Our target is the hypervirulence associated protein TUDOR domain-containing protein from Eurotiales.

The target sequence: MPEFRKGDSVRYKPVGGPESHTSETVGVIREVSTKPTQLTGRNVAASEEEPRYEIENSHTHRRSAIKESNILGPAE

The starting minibinder: SKEFEAEIKKYVDKLMNSPNPEEVLDDLLDWLETMDKEQVKTAIKIMEPYVKKSPYVREFYKAALKVFAEDIAEEKAAQ

The two are predicted to dock like this:
Amino acid sequence: MPEFRKGDSVRYKPVGGPESHTSETVGVIREVSTKPTQLTGRNVAASEEEPRYEIENSHTHRRSAIKESNILGPAE
Amino acid sequence: SKEFEAEIKKYVDKLMNSPNPEEVLDDLLDWLETMDKEQVKTAIKIMEPYVKKSPYVREFYKAALKVFAEDIAEEKAAQ
């Protein structure tokens, strides 16, 4: 069950484990997927237990496919 | 920043040594989309010596060069 939805503003990190904050940034969720799909022009894994998010970065305006575990919470 | 450079170097090592370099590349390409112009420039510089040693480093390098070129063009258009 996805914890976040289209339109949510979030803090997230594209890479790194729980301890890493190097890639932390902010963006807006533009798509949510709960099954294997194409995001950002490539195949990504997704399930109800591990949803995948297409997030538009607020600084660059480019999109990334982000795992739910890499979303840290609301931006505001 | 020094933390950013260190993390990039860690991912160079992962691209070259991971049993799943395709997954590492996908993660890096997602990260690339959030990098500012200076970060992209730094990533290009760090990865350049390894381009001929790994096709995965080469793929990221090509993508990063494209992003950097787009950033430069965008900066020029804003002047």

Every structure we discuss, and every gain, loss or lack of change, is a computational estimate rather than a measurement.

We begin with E33→D in the binder's second helix, and predicted affinity decreases. Glutamate lies against target R62 and R63 and forms a salt bridge with R62. Aspartate has the same charge but is one carbon shorter, and it loses both the bridge and the R63 contact. Nearby, binder D26 and D30 lose contacts too. Reach seems to matter here, and the starting design remains our parent sequence.

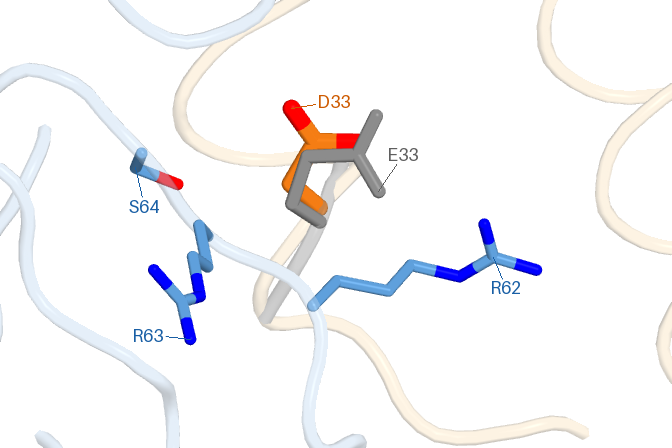
E33→D beside target R62, R63 and S64, with the old side chain in gray, the new one in orange and target residues in blue. Only one of the repeated predictions is pictured each time, with dashes for its possible hydrogen bonds; some don't hold up in repeat predictions, and the text doesn't count them.

The same shortening elsewhere on that helix, E22→D, leaves the prediction essentially level. Neither side chain makes lasting contact with the target, which probably explains the indifference. Binder F4 picks up a contact with target T22, but the replacement is not kept.

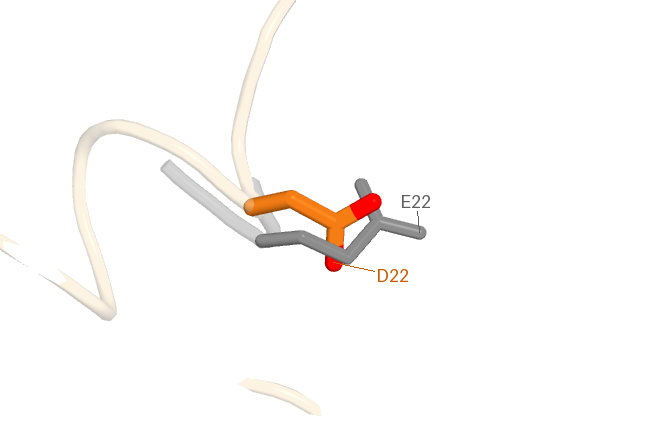
E22→D, with no target residue near enough to draw.

Now take T34→D, at the end of helix 2. This mutant ranks worse. Threonine nestles among target Y12, P14, T25 and N57, whereas with aspartate the binder cannot be placed reliably. A likely reason is the cost of stripping water from a charged group in a partly nonpolar pocket.

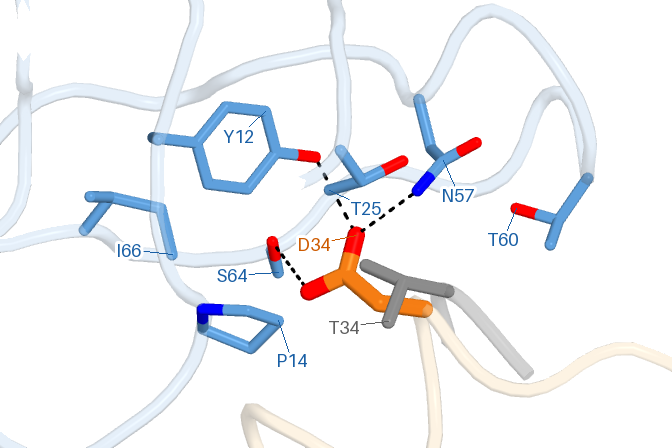
T34→D among target Y12, P14, T25 and N57.

What about T34→H? It scores far below the parent sequence, again without a dependable binding geometry. Histidine's ring is much bulkier than threonine, so we may infer that there is little spare room between target Y12, P14 and N57.

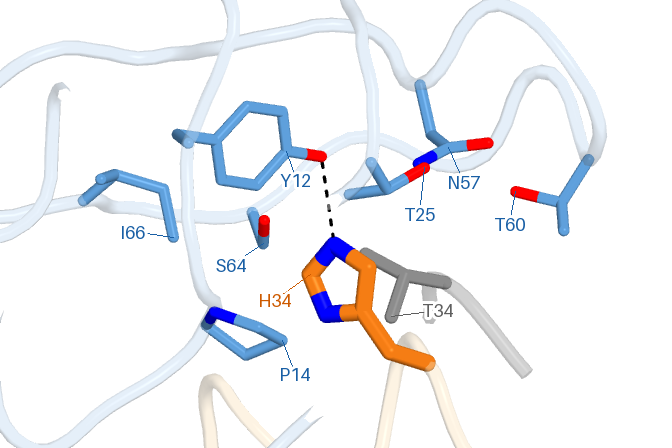
T34→H with target Y12, P14, T25 and N57 around it.

The next mutant combines E3→S, D30→K and D71→E, and is expected to be a much weaker binder. In the parent sequence, E3 in helix 1 only grazes target T22, D30 in helix 2 pairs with target R42 and R52, and D71 in helix 4 pairs with target R62. The mutant's placement is uncertain. A positive lysine facing arginines is the natural suspect, though we cannot separate the three effects.

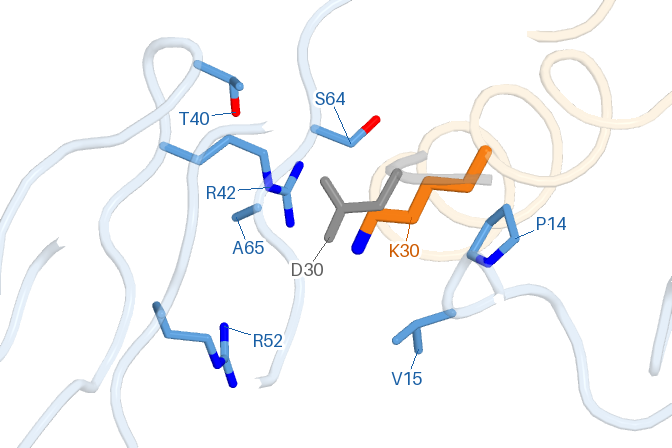
D30→K near target R42, R52, S64 and A65.

With V67→W in helix 4, the design comes out behind in the prediction. Valine just brushes target R62, while tryptophan rests against it. That arginine switches its salt bridge from binder D71 to E70, and binder T34 loses contact with target N57. The large ring appears to rearrange its surroundings more than it adds to them.

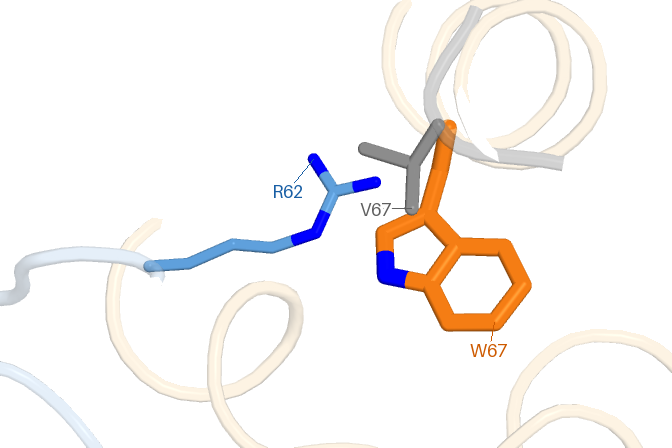
V67→W next to target R62.

Back on helix 2, T34→Y makes predicted affinity decrease sharply. Threonine's fit against target Y12, P14, T25 and N57 gives way to a complex too uncertain to interpret. As with histidine, an aromatic ring is probably more than this pocket can hold.

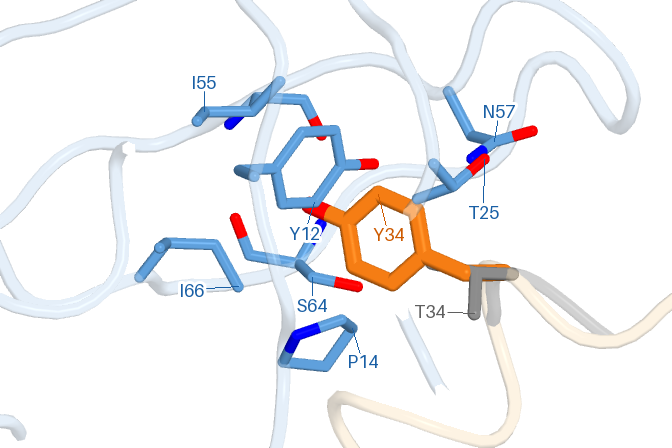
T34→Y laid onto the earlier design's pose, with target Y12, P14, T25 and N57.

Now consider D30→N, T34→V and Y50→H together. This mutant ranks better and becomes the parent sequence. Asparagine gives up aspartate's salt bridges but hydrogen bonds to target R42, keeps the hydrogen bonds to S64 and A65, and adds contact with I66. Meanwhile, binder D26 takes over the bridge to target R52, binder L29 settles against R42, and binder W31 loses contact with P14.

Valine touches the same target residues as threonine did, with a methyl in place of the hydroxyl, which plausibly suits a small, partly nonpolar pocket. Binder position 50, in helix 3, has no persistent target contact before or after. The replacements arrive together, so none can claim the gain alone.

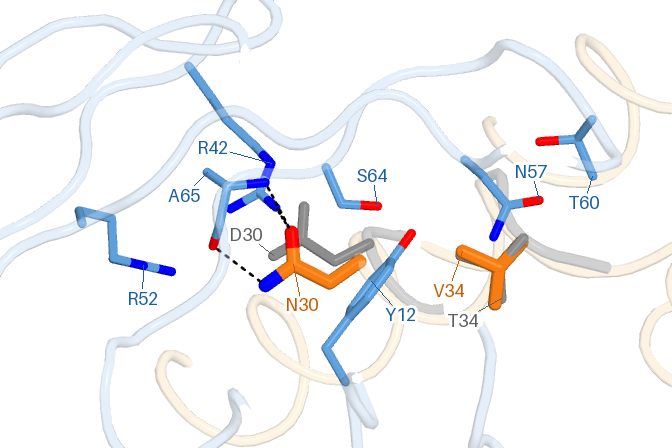
D30→N and T34→V with target Y12, R42, R52, N57, S64 and A65.

Next is D27→G in helix 2, and predicted affinity increases. Aspartate only skims target P14, V15 and K67, and glycine still skims P14 and V15. Binder N30 gains contact with target P14 and binder E33 with S64, while N30 loses its backbone hydrogen bond to S64 and binder W31 and V34 shed some packing. Glycine usually destabilizes a helix, but removing the side chain may let this one settle differently. The contacts give no clear explanation. We carry G27 forward.

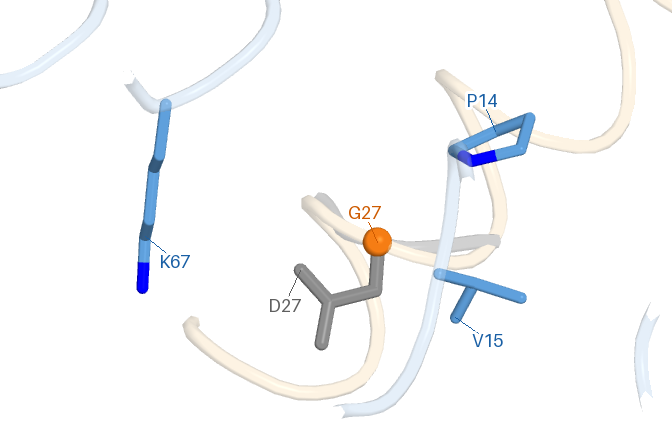
D27→G beside target P14, V15 and K67.

Combining Y11→Q, L28→A and M35→D puts the design far behind in the prediction. In the parent sequence, Y11 in helix 1 leans on target V15, L28 in helix 2 lightly touches it, and the loop residue M35 makes a backbone hydrogen bond to target R62. No trustworthy arrangement emerges for the mutant. Losing so much hydrophobic surface could harm the interface, the binder's own fold, or both.

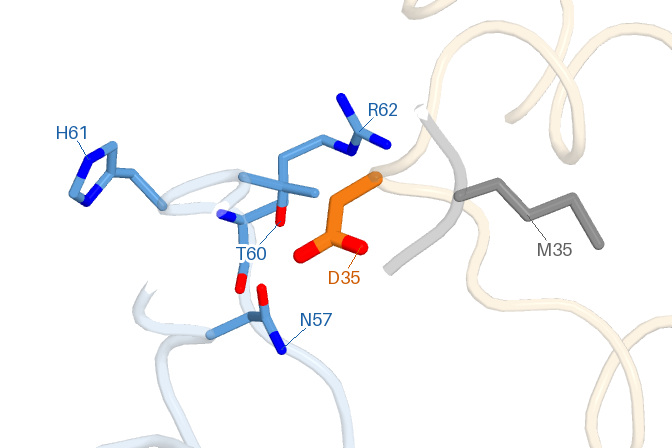
M35→D laid onto the earlier design's pose, near target N57, T60, H61 and R62.

A mutant with D26→S, W31→Y and V34→H, all on helix 2, ranks far worse. It removes the charge that pairs with target R42 and R52, shrinks the ring lying on P14, V15 and T22, and brings a bulky group to the pocket by P14 and N57. We cannot read the new contacts with confidence. Histidine at binder position 34 was already damaging alone, so it may account for much of this.

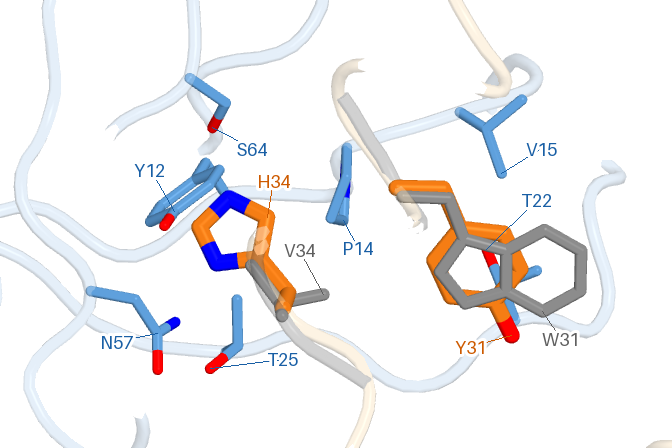
V34→H and W31→Y laid onto the earlier design's pose, with target Y12, P14, V15, T22 and N57.

With Y11→F, L29→K and N30→E, predicted affinity decreases steeply. The parent sequence has Y11 against target V15, L29 against target R42, and N30 hydrogen bonded to R42, S64 and A65, but the mutant finds no well-defined position. Lysine may repel the arginine, and glutamate may be too long for asparagine's hydrogen bonds. We cannot tell which replacement matters most.

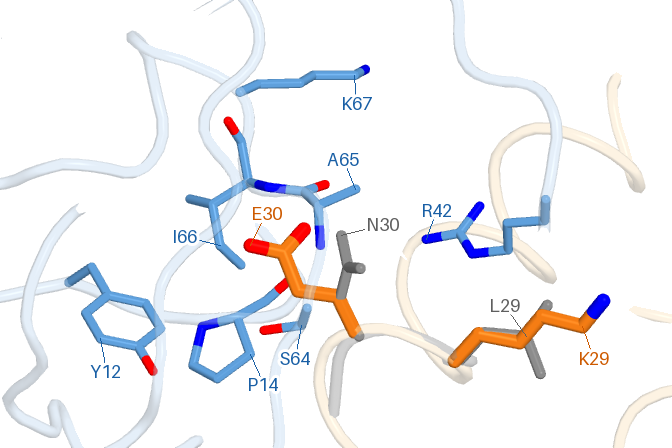
N30→E and L29→K laid onto the earlier design's pose, near target R42, S64, A65 and I66.

Over on helix 4, D71→V scores above the parent sequence and is carried forward. Notice that it gives up a salt bridge to target R62, leaving only a glancing contact. Elsewhere, binder N30 regains its backbone hydrogen bond to target S64, while binder E33 stops touching S64. Exposed salt bridges often contribute little because water competes for both charges, so the benefit may come indirectly, from how helix 2 sits.

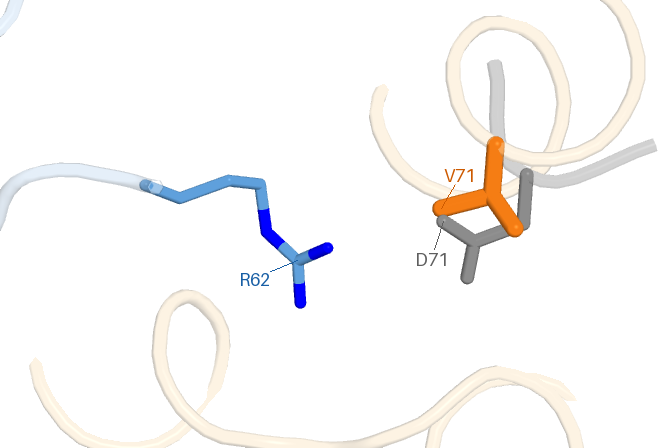
D71→V next to target R62.

How does E33→Q fare? It ranks about the same, and we keep glutamate. Glutamine loses the salt bridge to target R62 but preserves the backbone hydrogen bonds to T60 and R62, still lies along R62 and R63, and also reaches S64. Set beside the aspartate result, this suggests that length matters more than charge here.

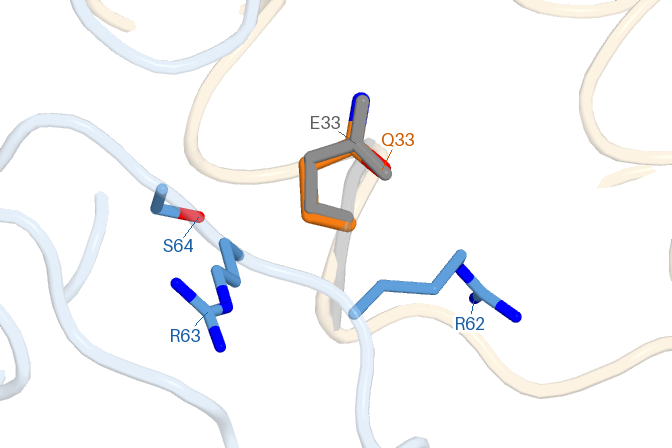
E33→Q beside target R62, R63 and S64.

The N30→H mutant is expected to be a far weaker binder. Asparagine fits against target P14, S64, A65 and I66, with hydrogen bonds that include R42 and the backbone of A65. With histidine, no convincing complex is predicted. Its ring can form hydrogen bonds too, but presumably not in the space and directions that suit the small amide.

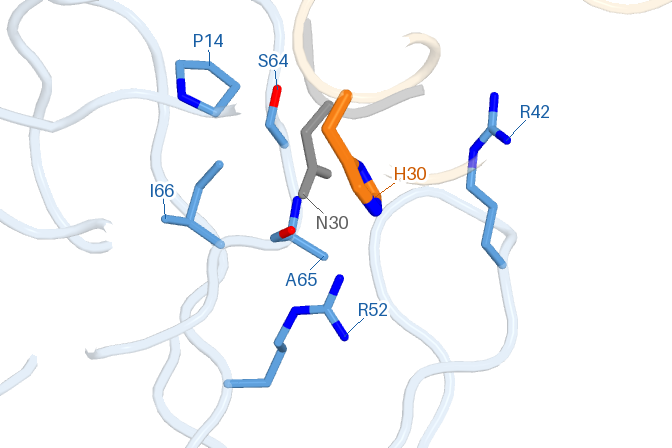
N30→H among target P14, R42, S64, A65 and I66.

Turning to V67→D in helix 4, we find it scores far below the parent sequence. Valine by now rests against target R62. Aspartate forms a salt bridge with that arginine, and the backbone hydrogen bond from binder E33 to R62 disappears. Perhaps a modest nonpolar neighbor holds the arginine in a useful position, while a charge draws it away.

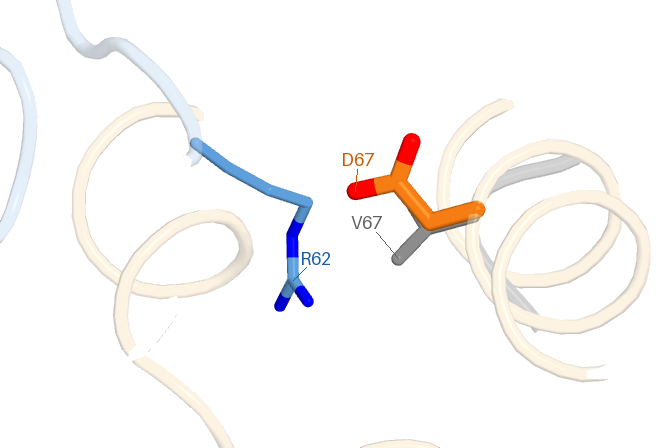
V67→D next to target R62.

With N30→M, predicted affinity decreases. Methionine keeps the backbone hydrogen bond to target S64 and lies along A65, I66 and K67, but asparagine's hydrogen bonds to R42 and A65 are gone. Binder E23 loses its bridge to target K67, and binder L32 and E33 lose backbone hydrogen bonds to R62. New contacts from binder E7, Y11 and W31 apparently do not compensate.

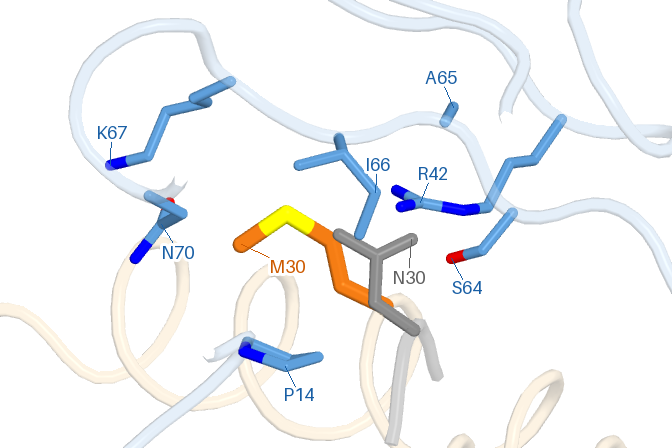
N30→M with target R42, S64, A65, I66 and K67.

The replacement E33→I comes out far behind in the prediction. Isoleucine touches target R62 and S64, but loses the R63 contact along with the salt bridge and backbone hydrogen bond to R62. Binder N30 also loosens its hold on target S64 and A65, and new bridges from binder E70 and E74 to R62 do not rescue the mutant. A short, branched side chain seems a poor substitute for a long, flexible one.

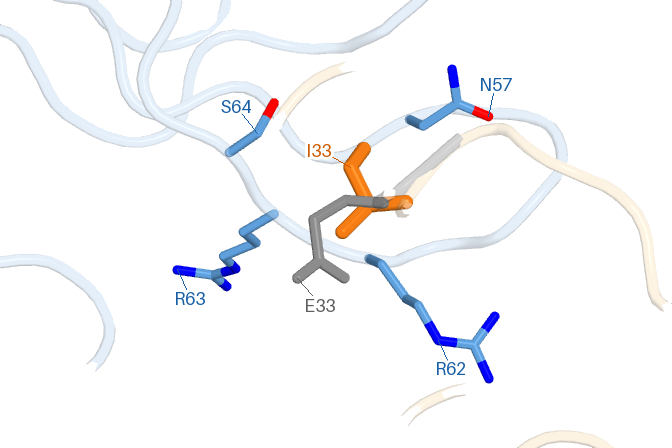
E33→I near target N57, R62, R63 and S64.

The best design therefore carries D27→G, D30→N, T34→V, Y50→H and D71→V. It ranks far better than the start, and its interface is predicted with confidence.

Its sequence is: SKEFEAEIKKYVDKLMNSPNPEEVLDGLLNWLEVMDKEQVKTAIKIMEPHVKKSPYVREFYKAALKVFAEVIAEEKAAQ

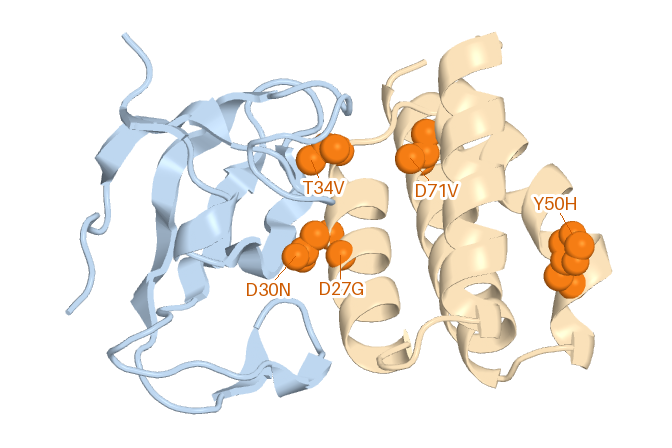
The whole final complex, with the target in pale blue, the binder in pale orange and side chains that differ from the start as orange spheres.

So what does this target want from a binder? The predictions favor an interface carried by helix 2. At binder position 30, they favor a compact hydrogen-bonding residue such as asparagine, facing target R42, S64 and A65, over histidine or methionine. Position 34 calls for something small and uncharged, valine or threonine, against target P14 and N57, with rings and aspartate best avoided. Position 33 needs the reach of glutamate or glutamine along target R62 and R63, and position 27 does better with glycine than aspartate.

Around that center, the best design keeps Y11 and W31 on target V15, L29 on target R42, and D26 paired with target R42 and R52, though none of these is tested alone. Near target R62, the predictions favor valine at binder positions 67 and 71, and disfavor tryptophan at 67. Avoid adding an acid simply because an arginine is close: at both positions, aspartate makes the salt bridge and valine still gives the higher predicted affinity.